A minibinder against a Virilizer N-terminal domain-containing protein

The surface covered by the binder was a stretch of strands and loops, with hydrophobic side chains lying among glutamates and arginines. It belonged to a Virilizer N-terminal domain-containing protein from Pentapetalae. No affinities or structures were measured; all structures and outcomes here are predictions.

Target sequence: MGRPEPCVLFAQTFAHPNLDEYVDEVVFAEPVVVTACEFLELSASSTCQSASLVGATSPPSFALEVFVQCNGETRFRRLCQPFLYSHSSSNVLEVEAVVTNHLVVRGSYRSLSLVIYGNTAEDLGQYNIEFDDSS

Starting minibinder: RRRRRIIIYDKNGNPLYEEEVEEEEGEDDDVDFITKIISLKSEGKKKGIEAKIVVYDDDDSLGLVVPVSSPVVVLQ

Modelled complex:
């Protein structure tokens, strides 16, 4: 059990006045390791204590894309294949771990409640995980 | 070949900036497009303007509307 438990790196609702195609950004002050994204159906008013996670995702179904800018690179890349959000299905996108400080979502929505899971670089340093090249 | 026109409008609908971008078809051109859009959002934020980025596809149809807004910055 040498790997730190993933934690919530970001939890916020992107709310817009109209249903349209949007590009929304999350910028981390320091690089993080992202391992999953979750797109919440319901308002987190009663169970989530993040003040910024205040709305439900709408509409009930749409396609969205997630992009990341990997550390040391200027070009974005897809975090995964385009994801179909649906109230009727699991909306957790588990991904191969990636180091990034800039995550972007693109999709046709009015609101999107996004949770990003993973580890900070500090967490990984505490567990000596970054020393794989020492051997 | 694919051409897109990117126009930045202020909140009154006046064009502030225009650029034509050519991209190769059949590649993952959305990555290059997203990289460009993020760059333009950053420039608009630096100027402190309330604006929107509008992208028109090759046939002048509306392809994307992106408000220029601050990214959500997460401190660790």
């Amino acid at each position: 059990m040498g790997r730190p438990e993933p934690c919530v790196l970001f939890a916020q609702t992107f709310a817009h006045p109209n249903l349209d195609e949007y590009v929304d950004e999350v910028v981390f002050a320091e690089p993080v390791v992202v391992t999953a994204c979750e797109f919440l159906e319901l308002s987190a008013s009663s169970t989530c204590q993040s003040a910024s996670l205040v709305g439900a995702t709408s509409p009930p179904s749409f396609a969205l894309e997630v992009f990341v800018q990997c550390n040391g690179e200027t070009r974005f890349r897809r975090l995964c294949q385009p994801f179909l959000y649906s109230h009727s299905s699991s909306n957790v996108l588990e991904v191969e771990a990636v180091v990034t400080n800039h995550l972007v979502v693109r999709g046709s929505y009015r609101s999107l409640s996004l949770v990003i899971y993973g580890n900070t670089a500090e967490d990984l340093g505490q567990y000596n995980i970054e020393f794989d090249d020492s051997s | 070949r694919r051409r897109r026109r990117i126009i930045i409008y202020d909140k009154n609908g006046n064009p502030l900036y225009e650029e034509e971008v050519e991209e190769e078809e059949g590649e993952d051109d959305d990555v290059d497009f997203i990289t460009k859009i993020i760059s333009l959002k950053s420039e608009g934020k630096k100027k402190g303007i309330e604006a929107k980025i509008v992208v028109y596809d090759d046939d002048d149809s509306l392809g994307l509307v992106v408000p220029v807004s601050s990214p959500v910055v997460v401190l660790q």

At the start, the binder's helix laid V31, I34 and I38 across a patch formed by the target's V23, F67, F76 and V104. Its fourth strand met target residues E21 to V23, and its tail paired with the target's backbone from E25 to A29. Each round mutated the reference, the best design so far.

With V to K at position 74, the binder was predicted to hold the target more firmly. The valine had rested against the target's F10 and F28 and paired with its backbone, whereas the lysine only grazed its A29. However, binder V65 gained backbone hydrogen bonds to the target's E21 and V23, which may have outweighed the loss. This became the reference.

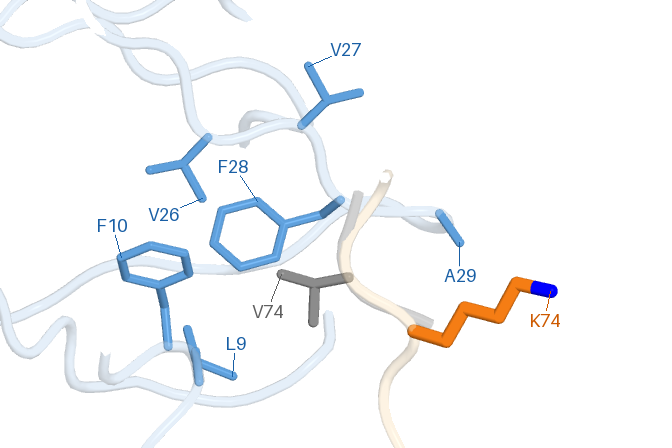
V to K at position 74 near the target's F10, F28 and A29, with the old side chain gray, the new one orange and target residues blue. The close-ups each come from a single predicted structure, whose polar contacts are dashed; the text follows the consensus of the predictions, so the two can differ.

Together, G to N at position 26, D to E at 30 and V to I at 65 seemed to favor complex formation in the model. Position 26 stayed off the target. The longer E30 lay along the target's R106, keeping that salt bridge while giving up one to R78 and escaping the like charge of E65. Binder I65 retained its strand pairing and added contact with the target's D20. No single mutation could be credited, and all were carried forward.

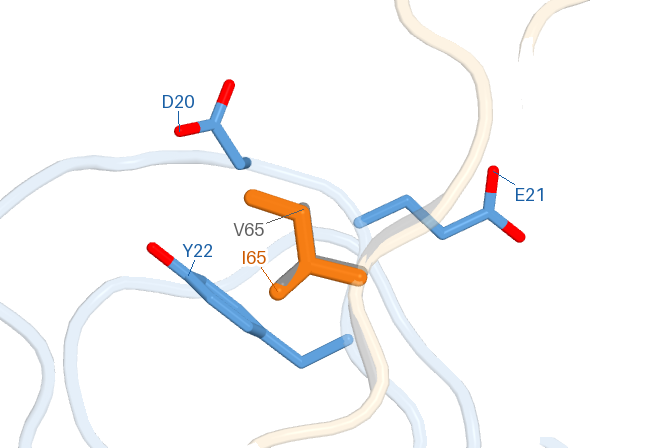
V to I at position 65, with the target's D20, E21 and Y22.

The variant with V to W at position 31, I to V at 38 and G to R at 63 was predicted to bind far worse. The tryptophan lost the valine's contacts with the target's F67 and F76 and lay among its arginines instead. V38 fell short of the target's V104, and R63 brought a positive charge near its R106. Any of these could have hurt, and the reference stood.

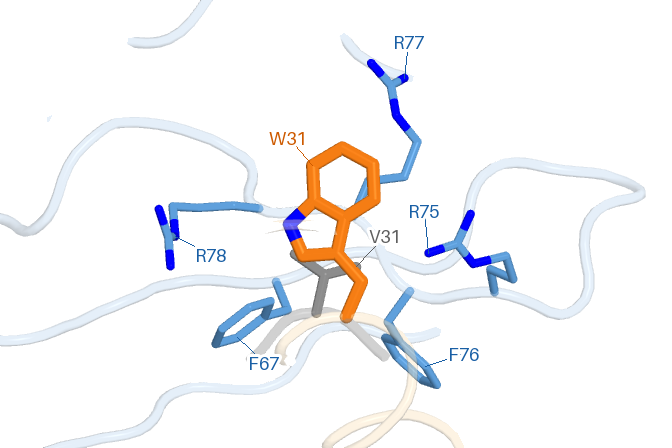
V to W at position 31, with the target's F67 and R75 to R78.

Changing E to R at position 27 and K to I at 41 yielded a looser predicted binder, which was set aside. Position 27 lost a marginal contact with the target's R78. The uncharged I41 could not keep the salt bridge to the target's E25, and although binder K45 took it over, this apparently did not compensate.

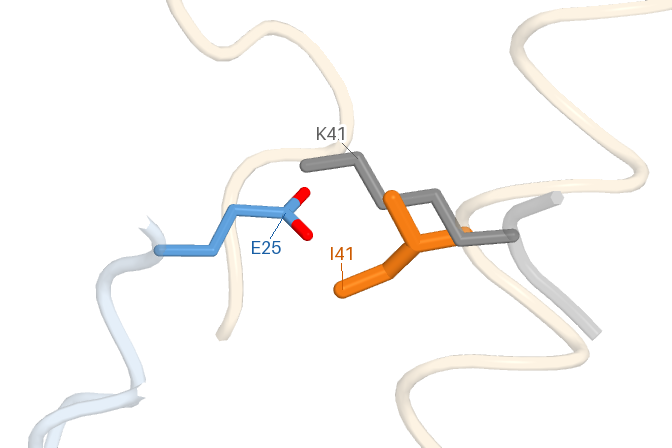
K to I at position 41, with the target's E25.

The variant carrying K to P at position 41, L to F at 62 and P to Q at 71 was computed to be a far worse binder than the reference. It could not be placed reliably on the target, so its contacts were unknown. Proline removed the charge that had paired with the target's E25 and may have distorted the helix. The other two positions had made only faint contact.

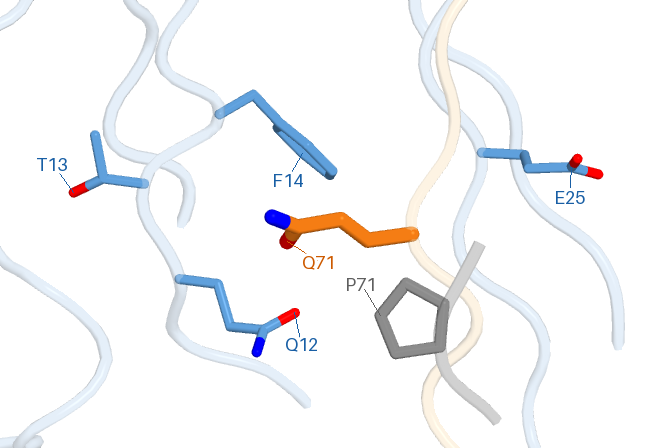
P to Q at position 71, with the target's Q12 to F14 and E25.

Had F to Y at position 33, I to L at 65 and V to I at 72 been adopted, the target would have been held far more weakly, by prediction. Y33 gained a firmer contact with the target's R106, but L65 lost the pairing with its E21 and V23, and I72 left its A29. Mutations that looked conservative had thus loosened both strand contacts.

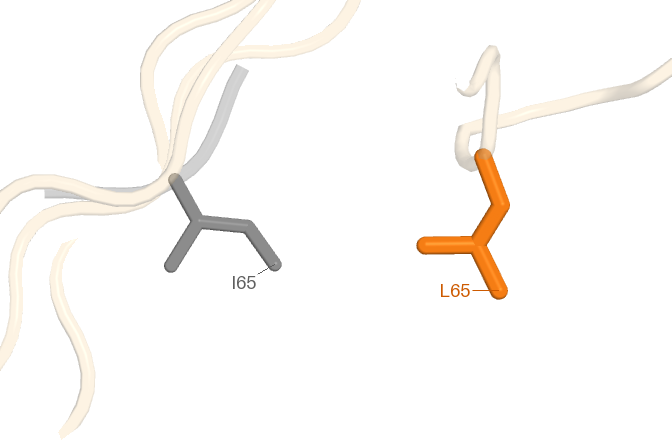
I to L at position 65, with the old binder laid onto the new pose and no target residue close enough to draw.

With E to I at position 30 and I to M at 65, the modelled binder held the target less firmly. I30 traded the salt bridge to the target's R106 for hydrophobic contact with its F67. M65 preserved the backbone pairing but lost the target's D20. New salt bridges from binder E27 and D28 evidently did not make up the difference, and the reference remained.

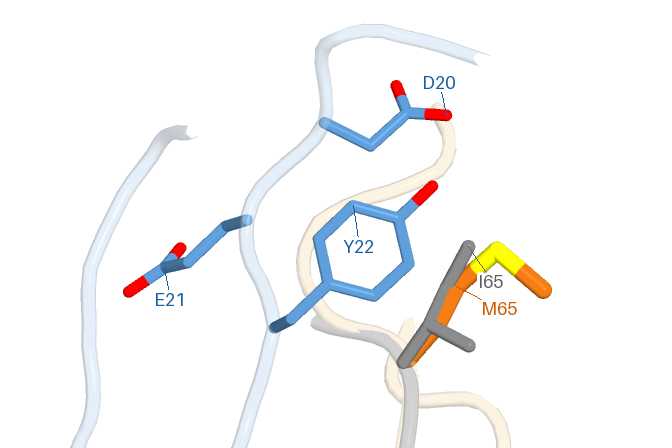
I to M at position 65, with the target's D20, E21 and Y22.

Relative to the reference, K to R at position 45 was predicted to disfavor complex formation. The lysine had made no lasting contact, while the arginine formed a salt bridge with the target's E25. That glutamate already had binder K41 as a partner, so the gain was perhaps small, and binder I65 meanwhile lost contact with the target's D20 and Y22. The lysine stayed.

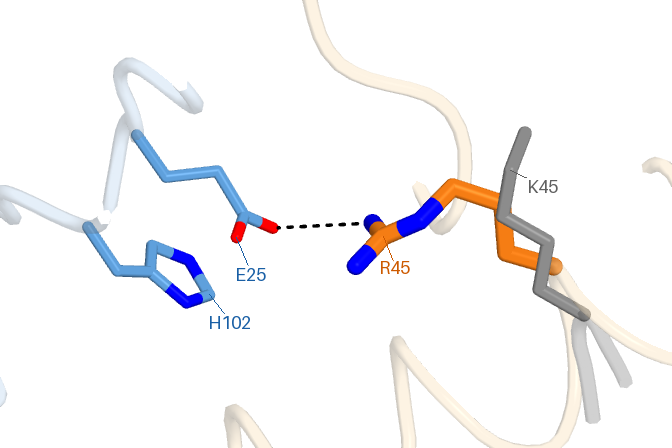
K to R at position 45, with the target's E25 and H102.

The variant with E to D at position 30 and I to F at 65 was judged far worse in predicted binding. D30 bridged the target's R78 and R106 but again approached its acidic E65. Binder F65 lost both side-chain contact and strand pairing. Isoleucine, branched close to the backbone, may have suited this strand better than leucine, methionine or phenylalanine, though none was tested alone.

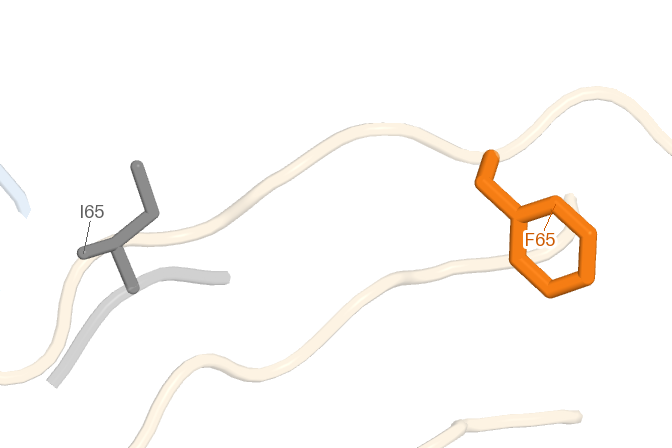
I to F at position 65, with the old binder laid onto the new pose and no target residue close enough to draw.

V to R at position 66 yielded a far looser binder in the prediction. The valine had sat against the target's V23, but the arginine found no stable partner. The binder shifted, and its L64 came away from target residues E21 to V23. A long, charged side chain seemed a poor fit for this hydrophobic spot.

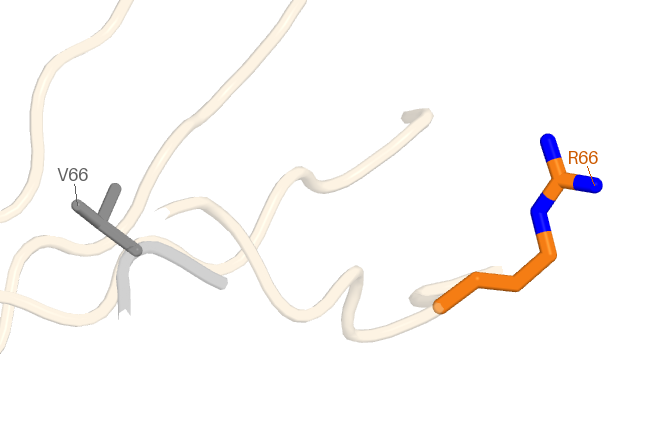
V to R at position 66, with the old binder laid onto the new pose and no target residue close enough to draw.

The variant with I to T at position 34 and P to E at 67 was expected to be a far worse binder than the reference, and no dependable complex emerged. I34 had nestled against the target's F67, F76 and R106, and P67 against its H16. Making both sites polar plausibly cost hydrophobic burial, but their shares could not be separated.

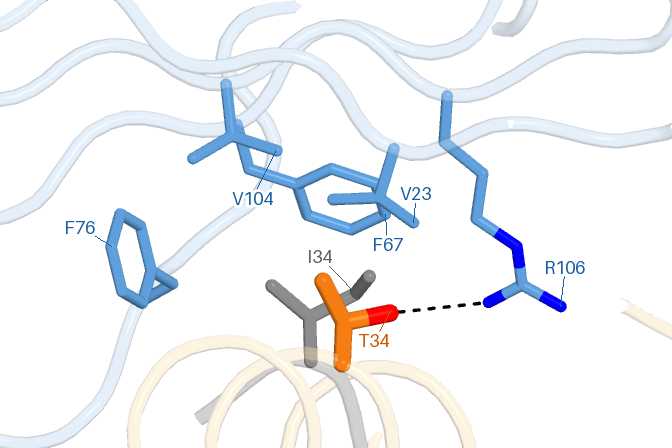
I to T at position 34, with the target's V23, F67, F76, V104 and R106.

With G to E at position 63 and L to A at 75 adopted, the target was predicted to be held more tightly. E63 formed a salt bridge with the target's R106, where the glycine had only brushed its E21. The leucine had touched the target's L9 and T120; the smaller alanine settled against its F10 and F28 and paired with the backbone of its V27. The binder shifted, and its D28 gained a salt bridge to the target's R78. Either mutation or both may have helped, and the pair entered the new reference.

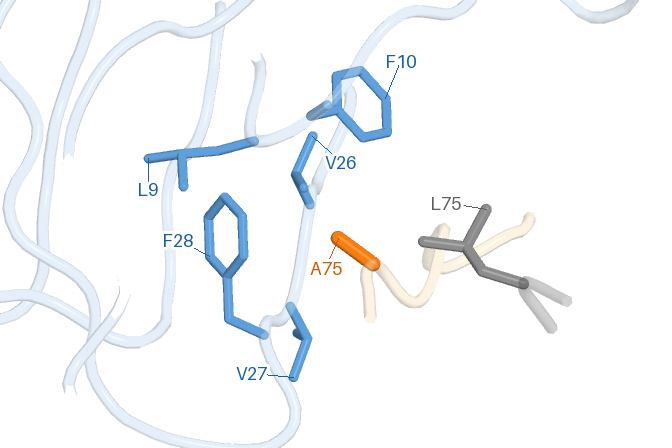
L to A at position 75 near the target's F10, V27 and F28, with the old binder laid onto the new pose.

With I to V at position 38, this time alone, the binder was predicted to hold the target less firmly. Isoleucine had spanned the target's E25, F76 and V104, while valine reached only F76, and the binder moved. The missing methyl group probably left the patch underfilled, so isoleucine was kept.

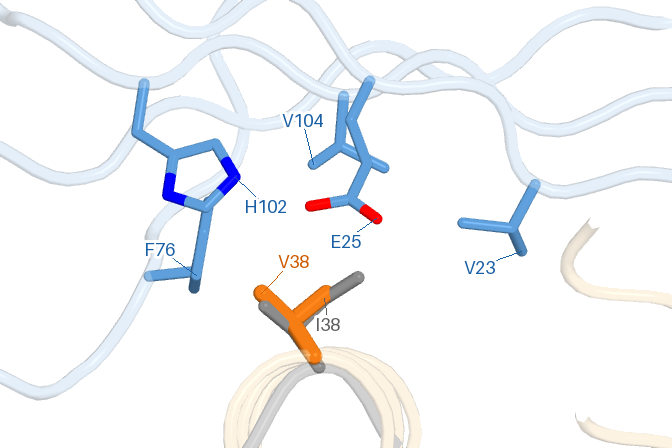
I to V at position 38, with the target's E25, F76 and V104.

L to K at position 62 appeared in the model to disfavor complex formation and was dropped. The leucine had been free of the target, and the lysine gained a salt bridge to its D20. Binder D28 and F33 lost contacts with the target's R78 and R106, though the contacts did not clearly explain the outcome.

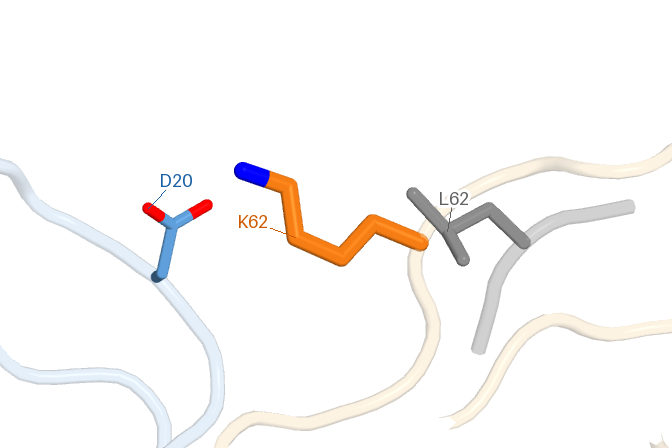
L to K at position 62, with the target's D20.

Predicted binding was judged worse for the variant with V to A at position 31 and G to V at 44, leaving the reference unchanged. Alanine kept the target's F67 and R77 but lost its R75 and F76, and position 44 touched the target in neither form. Reduced filling at position 31 was a plausible but unisolated cause.

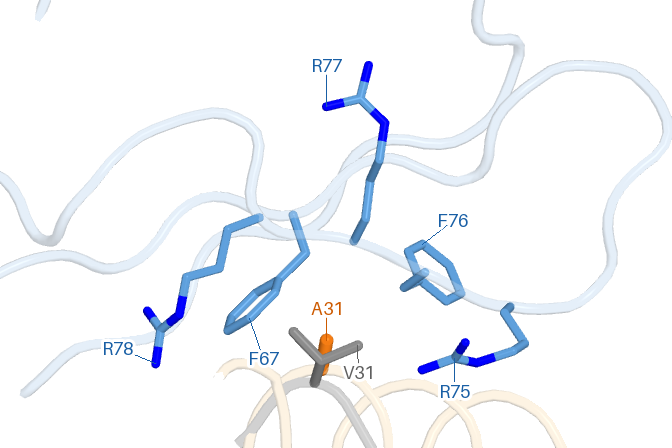
V to A at position 31, with the target's F67 and R75 to R78.

Reverting K to V at position 74 yielded a binder predicted to be about equivalent to the reference. Either side chain only skimmed the target's V27, and lysine was retained. Its earlier advantage apparently depended on the arrangement of the tail, since binder A75 now occupied the site by the target's F10 and F28.

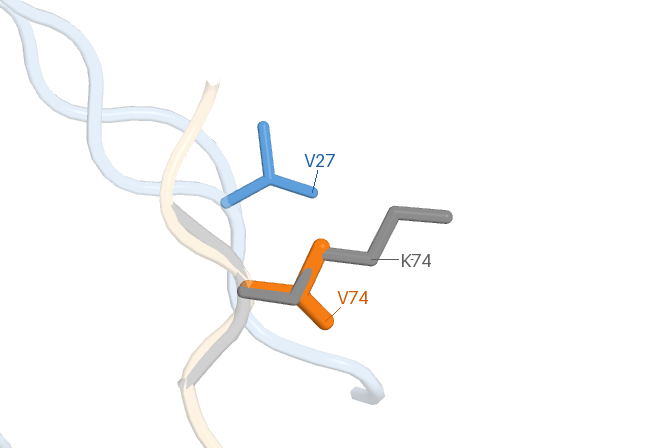
K to V at position 74, with the target's V27.

The best design overall was that last reference, predicted with a confident interface to bind far better than the start. It carried G to N at position 26, D to E at 30, G to E at 63, V to I at 65, V to K at 74 and L to A at 75.

Final sequence: RRRRRIIIYDKNGNPLYEEEVEEEENEDDEVDFITKIISLKSEGKKKGIEAKIVVYDDDDSLELIVPVSSPVVKAQ

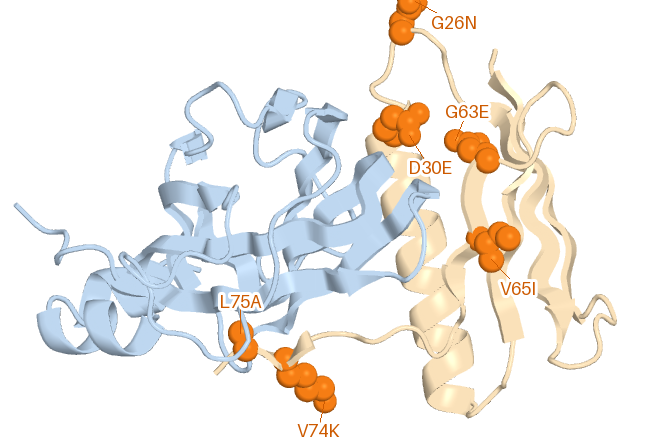
The final complex, with the target pale blue, the binder pale orange and side chains that differ from the start as orange spheres.

The predictions favored medium-sized aliphatic side chains at binder positions 31, 34, 38 and 66, covering the target's V23, F67, F76 and V104, with the clearest evidence for isoleucine at 38 and valine at 66. Around this patch they favored complementary charges: binder E30 and E63 for the target's R106, D28 for its R78, D32 for its R75 and K41 for its E25. In the tail, binder V73 and a small A75 paired with the target's strand beside its F10 and F28, while position 74 accepted lysine or valine. The predictions argued against shrinking, greatly enlarging or charging the hydrophobic contacts, against replacing isoleucine at 65, and against adding peripheral salt bridges at the expense of existing contacts.